# Redesigning a minibinder against cytidine deaminase

The target was cytidine deaminase from Halalkalibacterium halodurans.

Target sequence: MDRQMLIKEAIQAREGAYVPYSRFQVGAALLMKDGSVIRGANIENASYGLTNCAERTALFKAYSEGRRDVVAIAVVADTKRPVPPCGACRQVMAELCPADTKVYLGNLQGDIQEITVSELLPGAFTAEDMND

Starting binder sequence: GRRRQALAIMHELIMRYGASRAFFLEMMDYLKDQGFSLEEARDLQRDFLDLMRRLGYSRRERRRMRDLFRENDDELEDFFNQ

This is the structural model for those sequences.
């Protein structure tokens, strides 16, 4: 699966977003080691702290189903620039994905930025850093 | 309403872009595309700073956003006058 196909999967995932407050739909798609794709979309809540980003929706679904071999991640939104993951999603990616996992940041206009999980959160604390 | 929705999207944008030039450009494009006036855009910037406070953003984070808005106000004005 090339990155443009994964971006298309993420674009389709946006259709599942629940965004009554912002109307800002975000889609995410995970490419798994077996070639399958797991989709996520953002699910808003009136309490902003309970809003769940598209990337986390996909990652939590994969993990809860015992599917943990993430190879690549795509995230897209209707923005002029490729949409980056929020800080919380970067931390979850660092926890759940190999550091060299490719992350494709996109928009609906065909712009794509490629980065790795480790590059998204340089100098981030890990589980090892949180221990004495 | 339209203003509440704009604040919600500005919050989504700050979560993704941080208090950065990219955030400002995305916000500016969105507000213009939705038909907000320059005065409304400036009012929304002030309302957004208050929203950040209610959502628990630190004084430092809010100061950075305030500075970003101030530093780019001439560009906002030029963009909305096009």
């Amino acid at each position: 699966m090339d990155r443009q196909m994964l971006i298309k999967e993420a674009i389709q995932a946006r259709e599942g977003a629940y965004v009554p407050y912002s109307r800002f739909q975000v889609g995410a798609a995970l490419l798994m080691k077996d070639g399958s794709v797991i989709r996520g979309a953002n699910i808003e809540n009136a309490s902003y702290g309970l809003t769940n980003c598209a990337e986390r929706t996909a990652l939590f679904k994969a993990y809860s189903e015992g599917r943990r071999d993430v190879v690549a991640i795509a995230v897209v939104a209707d923005t002029k620039r490729p949409v980056p993951p929020c800080g919380a999603c970067r931390q979850v990616m660092a926890e759940l994905c190999p550091a060299d996992t490719k992350v494709y940041l996109g928009n609906l206009q065909g712009d794509i930025q490629e980065i790795t999980v480790s590059e998204l959160l340089p100098g981030a604390f890990t589980a090892e850093d949180m221990n004495d | 309403g339209r203003r509440r929705q704009a604040l919600a999207i500005m919050h989504e944008l700050i979560m993704r872009y941080g208090a950065s030039r990219a955030f400002f450009l995305e916000m500016m494009d969105y507000l213009k595309d939705q038909g907000f006036s320059l005065e409304e855009a400036r009012d929304l910037q002030r309302d957004f700073l208050d929203l950040m406070r209610r959502l628990g953003y630190s004084r430092r984070e809010r100061r950075r956003m305030r500075d970003l808005f101030r530093e780019n106000d001439d560009e906002l004005e030029d963009f909305f006058n096009q």

Every structure and effect reported here came from a computer model's prediction of the interface, not from measurement.

## H11R + E12M + Y17F

This design scored above the starting binder and became the parent, the sequence on which further replacements were made. All three positions lay in the binder's first helix. Glu12 had rested against target Phe24, close to the like charge of target Glu44. Met12 kept the ring contact without the charge, plausibly relieving repulsion.

Arg11 lay against target Tyr48, as histidine had. Phe17 gave up tyrosine's hydrogen bond to the backbone of target Arg81, stayed on target Pro84 and reached target Thr79. This comparison alone could not divide the credit.

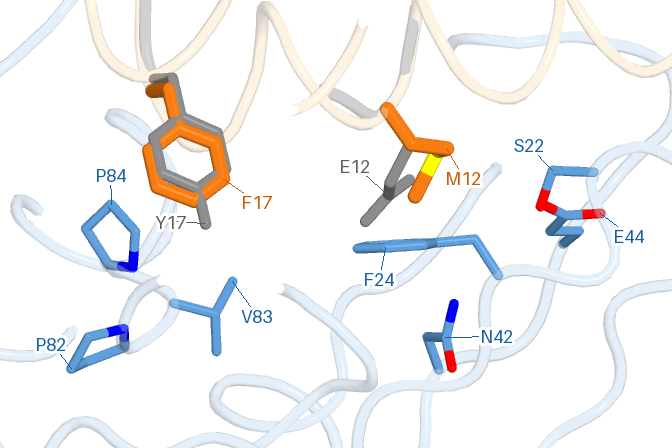
Y17F and E12M, with old side chains in gray, new ones in orange, and target residues including Phe24, Glu44 and Pro84 in blue. Only one of the repeated predictions is pictured each time, with dashes for its possible hydrogen bonds; the text counts only contacts that most of the models share.

## A8T + Y57F

The pair scored level with the parent and was not kept. In the first helix, Ala8 had touched target Ser22, and the larger threonine also reached target Tyr21, with no evident benefit. Binder position 57, in a loop, had no lasting target contact with either ring.

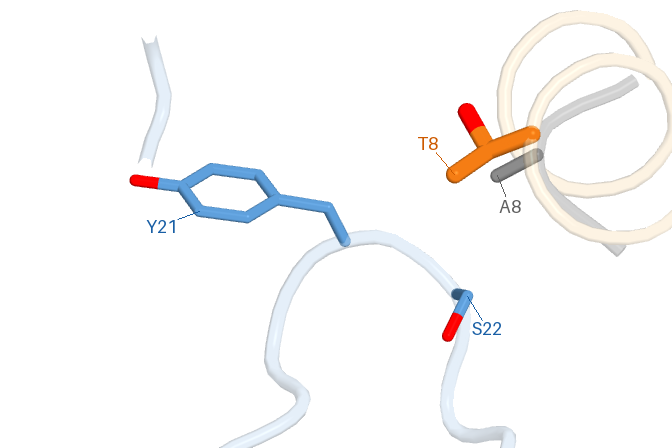
A8T beside target Tyr21 and Ser22.

## I9R + R16H + A22D

Predicted binding was about unchanged, so the parent stayed. In the first helix, Arg16 had formed a salt bridge with target Glu55 and lain against target Val26 and Val83 through Pro85. The shorter histidine kept Val83 and a hydrogen bond to the target Pro84 backbone, and touched target Phe24, but lost the rest.

Meanwhile, binder Arg9 hydrogen-bonded to the backbone of target Arg23, and Asp22, in the second helix, paired with target Arg81. Gains and losses may have cancelled.

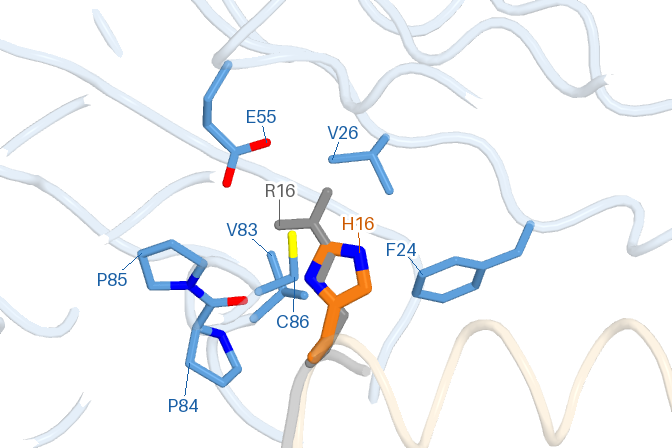
R16H among target residues including Phe24, Glu55, Val83 and Pro84.

## I9R + F17Y + L25S

This design tied with the parent and was set aside. Binder Arg9 hydrogen-bonded to the target backbone at Ser22 and Arg23, while Tyr17 held on to target Pro84 but lost Thr79. In the second helix, Ser25 exchanged leucine's nonpolar contact with target Arg81 for a hydrogen bond. The extra polar contacts brought no net advantage.

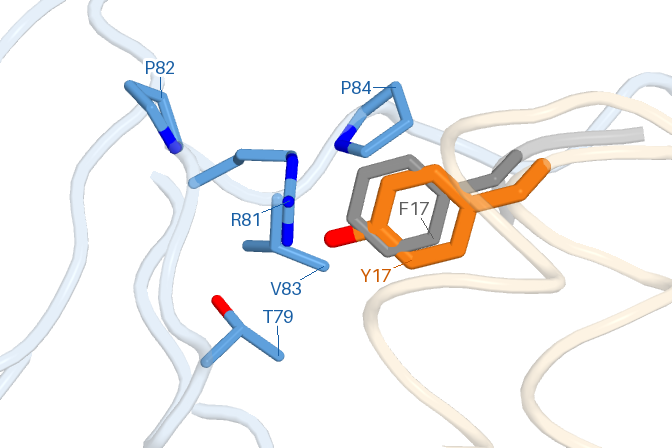
F17Y near target Thr79, Arg81 and Pro84.

## I9R

On its own, I9R was predicted to boost binding, and it entered the parent. Ile9 had touched target Ser22 and Phe24. Arginine kept only Phe24, while binder Ala8 gained a contact with target Tyr21.

Arginine can lie favorably against an aromatic ring and tolerates solvent better than isoleucine, but the contacts did not clearly explain the gain. The result suggested that companion replacements had masked its benefit in the previous two designs.

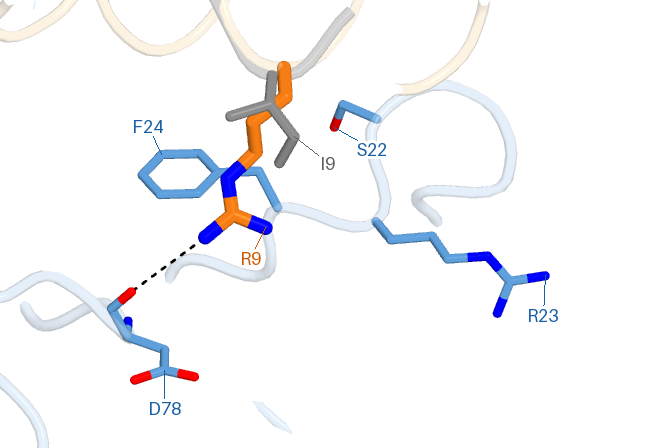
I9R with target Ser22, Arg23, Phe24 and Asp78.

## A22D

A22D alone made little difference in silico and was not adopted. Binder Ala22 had only grazed target Arg81, whereas aspartate formed a salt bridge with it. However, binder Glu26 lost its own bridge to that arginine, and binder Leu25 lost contact with it too. The new pairing apparently displaced an existing one.

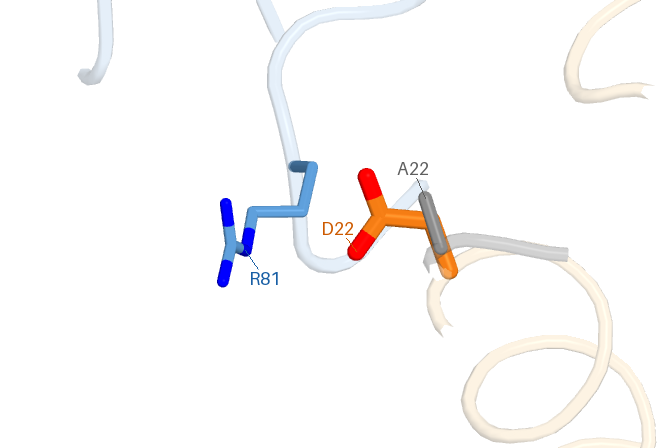
A22D next to target Arg81.

## R11H + F17Y

Restoring these two starting residues came out even in the prediction, leaving the parent in place. Binder His11 lay against target Tyr48 just as arginine had, and Tyr17 traded target Thr79 for its old hydrogen bond to the target Arg81 backbone. Since undoing both cost little, E12M was the likeliest source of the first design's gain.

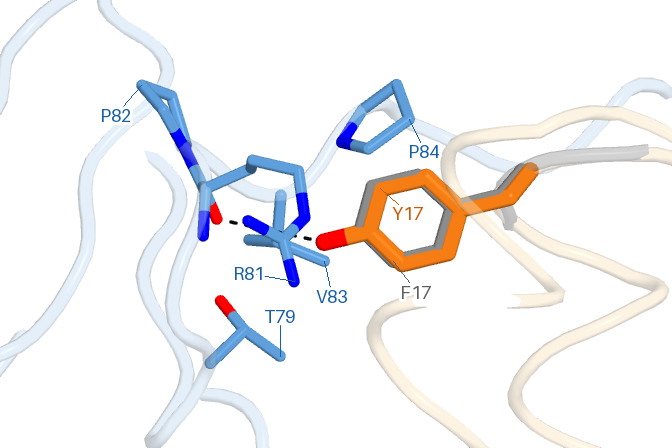
F17Y alongside target Thr79 and Arg81 through Pro84.

## R9G

The glycine design scored about the same as the parent, which retained Arg9. Removing the side chain gave up target Phe24 and left only a glancing contact with target Ser22, while binder Gln5 gained a hydrogen bond to the target Pro20 backbone. That may have compensated, or the earlier gain may have owed more to removing isoleucine than to adding arginine.

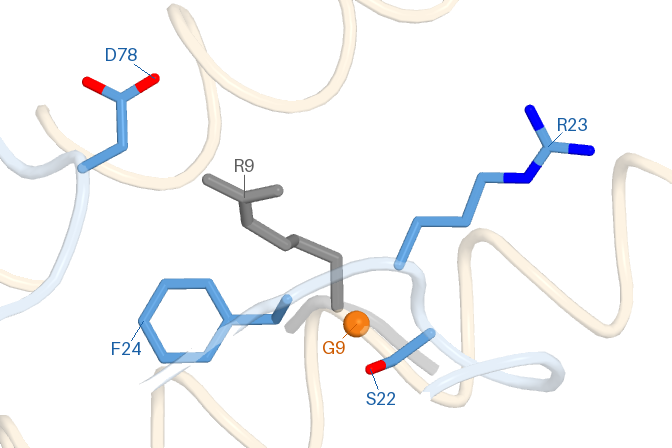
R9G near target Ser22, Arg23, Phe24 and Asp78.

## M12H + R16W

This design scored far below the parent and was dropped. The model could not place the binder with confidence, so there were no new contacts to interpret. In the parent, Met12 had covered target Phe24, and Arg16 had reached target Glu55 and the Pro84 backbone. A rigid, neutral tryptophan cannot form arginine's salt bridge and may not have fitted, though the polar His12 could have shared the blame.

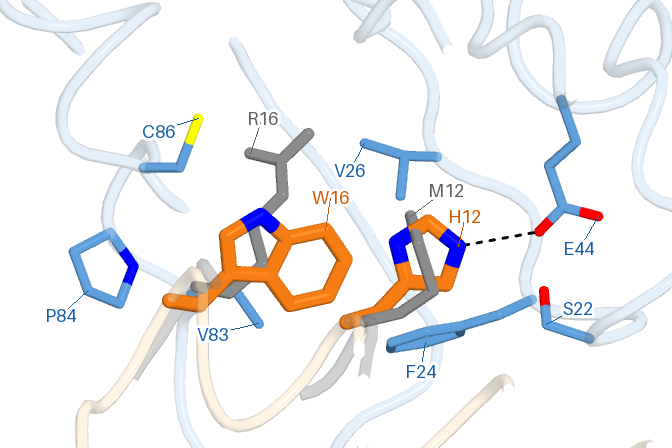
R16W and M12H with target residues including Phe24, Val26, Glu44 and Pro84.

## R16H + R46E + L51E

Together these replacements were predicted to diminish binding, and none was kept. Binder His16 again retained target Val83 and the Pro84 backbone bond while losing target Glu55, Val26 and Pro85. Positions 46 and 51, in the binder's third helix, had no stable target contact before or after. Losing Arg16 was the simplest explanation, although the new glutamates might have affected the binder's own fold.

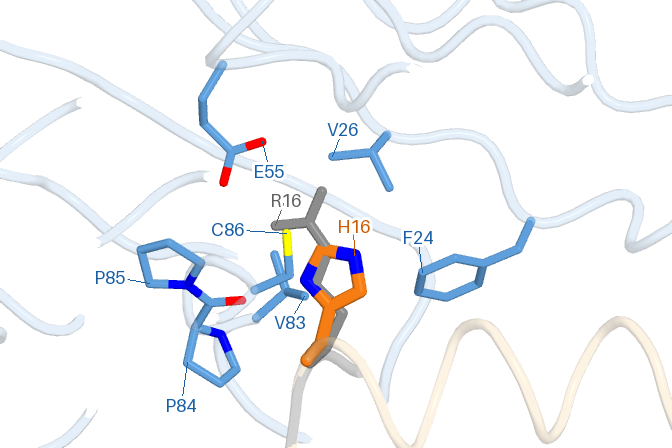
R16H with target Val26, Glu55 and Val83 through Cys86.

## D29E + D33E

Lengthening these two acids in the second helix came out slightly ahead in the prediction, and the design became the parent. Asp29 had touched target Lys80 and paired with target Arg81, and Glu29 kept just the salt bridge. Asp33 had lacked a consistent partner, but Glu33 formed a salt bridge with target Lys80. Glutamate's extra methylene probably supplied the reach, giving each of the two basic residues an acidic partner.

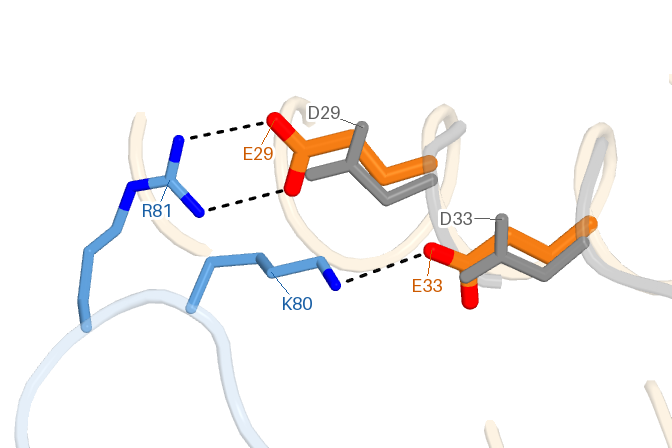
D29E and D33E with target Lys80 and Arg81.

## G1S

G1S left predicted binding essentially where it was and was not carried forward. Neither residue at the binder's N-terminus engaged the target consistently. Binder Gln5 lost its contact with target Ser22 at no apparent cost.

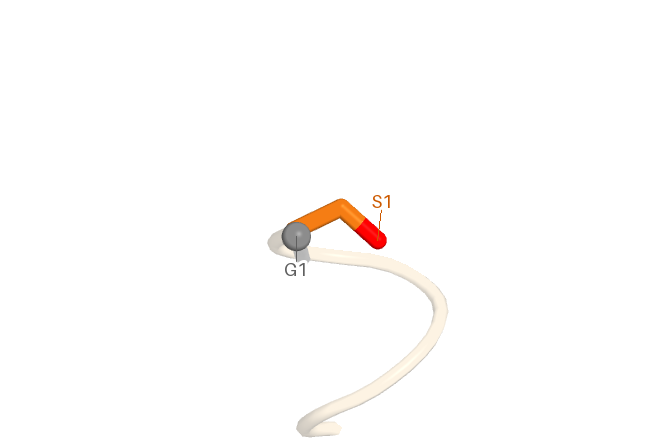
G1S, with no target residue near enough to draw.

## R60N

This replacement scored on a par with the parent, which was retained. Position 60, in the binder's fourth helix, had no lasting target partner as arginine or asparagine, so its charge seemed dispensable. Binder Met15 slipped off target Tyr48 and Cys86 without a clear penalty.

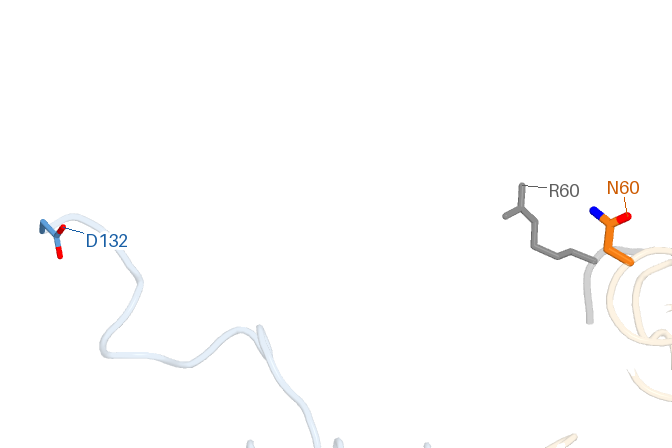
R60N and target Asp132.

## I14Q + M28I

The design came out neither ahead nor behind and was not kept. Neither position, in the binder's first and second helices respectively, held a target contact before or after. Elsewhere, a salt bridge appeared between binder Arg64 and target Asp132, but brought no overall gain.

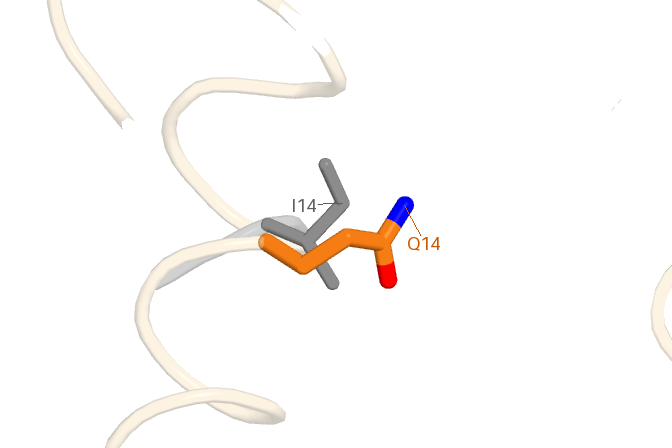
I14Q, with no target residue within drawing distance.

## R21Y + A22D

In silico this pair matched the parent, which stayed unchanged. In the second helix, binder Tyr21 merely brushed target Arg81, where the original arginine had made no regular contact. Binder Asp22 again bridged to target Arg81 as binder Glu26 lost its bridge, consistent with the two acids competing for one partner.

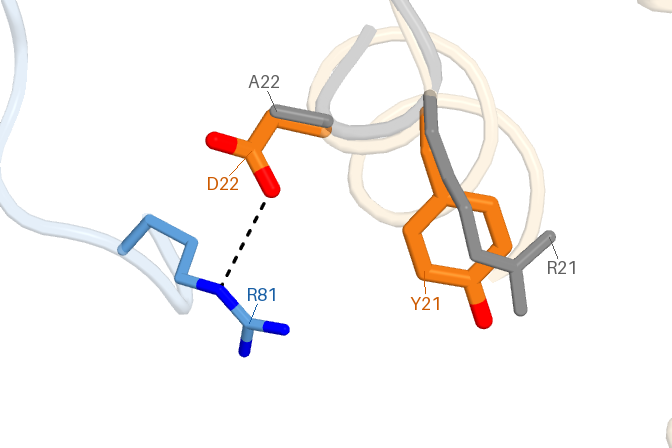
A22D and R21Y beside target Arg81.

## R11F + E26D + D78R

This combination underperformed the parent in silico and was discarded. Binder Glu26 had lain along target Thr79, Lys80 and Arg81, hydrogen-bonding to the backbone of the latter two and pairing with the arginine's charge. The shorter Asp26 kept Thr79 and Lys80 but lost Arg81 entirely, and binder Glu29 lost its salt bridge as well.

Binder Phe11 still touched target Tyr48, and binder position 78, in the fourth helix, remained without a target partner. That made E26D the leading suspect, though it was not tested alone.

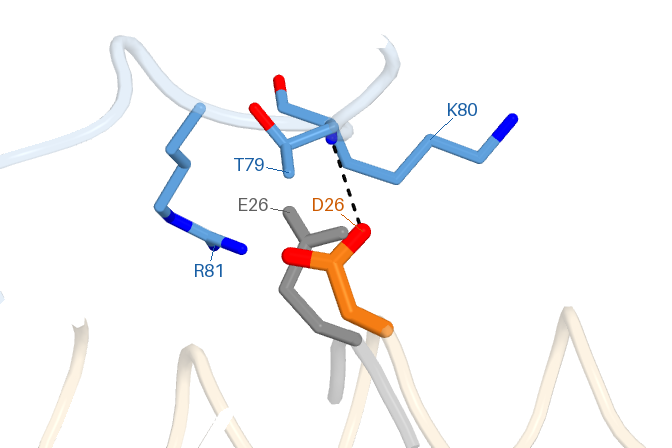
E26D against target Thr79, Lys80 and Arg81.

## A22D + M52L

The prediction showed no real change, so neither replacement was adopted. Binder Asp22 once more turned alanine's faint contact with target Arg81 into a salt bridge, while binder Leu25 and Glu26 loosened their hold on that arginine. Position 52, in the binder's third helix, stayed out of the interface with either side chain.

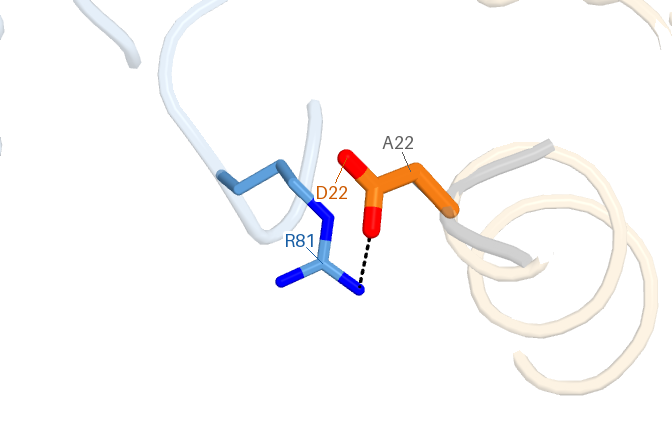
A22D with target Arg81.

## R11L + F17Y + E33D

This design scored close to the parent and did not replace it. Binder Leu11 took over the contact with target Tyr48, and Tyr17 again exchanged target Thr79 for a bond to the target Arg81 backbone. Binder Asp33 kept the salt bridge with target Lys80, which weakened the idea that glutamate's length was needed there.

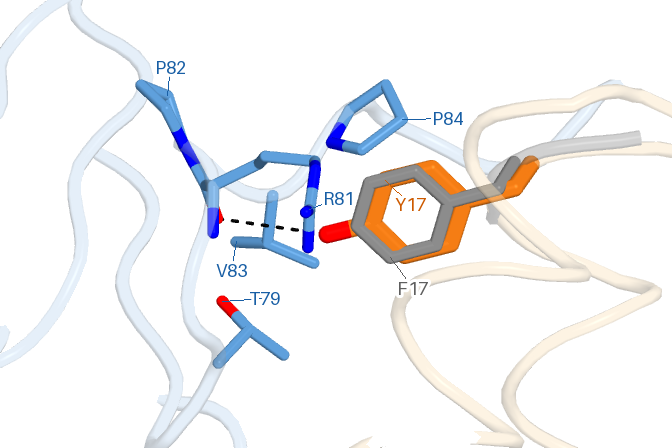
F17Y among target residues including Thr79, Arg81 and Pro84.

## The best design

The best design carried H11R + E12M + Y17F, then I9R, then D29E + D33E. It scored far above the starting binder, although its interface was predicted with only moderate confidence.

Final binder sequence: GRRRQALARMRMLIMRFGASRAFFLEMMEYLKEQGFSLEEARDLQRDFLDLMRRLGYSRRERRRMRDLFRENDDELEDFFNQ

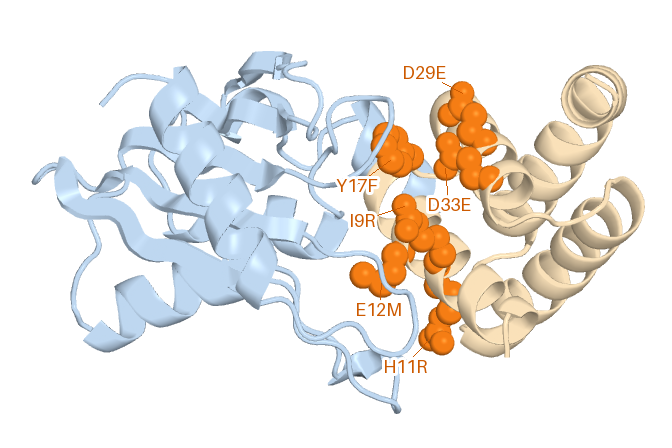
The whole final complex, with the target in pale blue, the binder in pale orange and side chains that differ from the start as orange spheres.

## What this target wants from a binder

The predictions favored an interface carried by the binder's first two helices. On the first, they favored arginine at position 16, long enough to run past target Val83 and Pro84 and pair with target Glu55. No design that replaced it came out ahead. Around target Phe24, they favored an uncharged methionine at binder position 12 beside Leu13, which was never varied. At position 9, arginine outperformed isoleucine, though glycine did about as well as arginine.

Other binder positions were more forgiving. Position 11 met target Tyr48 with arginine, histidine or leucine, and position 17 covered target Pro84 with phenylalanine or tyrosine.

On the second helix, the predictions favored acids facing target Lys80 and Arg81. Binder Glu26 engaged both the backbone and the charge of that loop, and glutamates at 29 and 33 together added a slight edge.

The results argued against histidine or tryptophan at binder position 16, a shorter acid at 26, and an acid at 12 near target Glu44, although each warning was inferred from combined replacements. An extra acid at binder position 22 seemed only to swap one salt bridge for another, and replacements away from the interface showed no predicted benefit.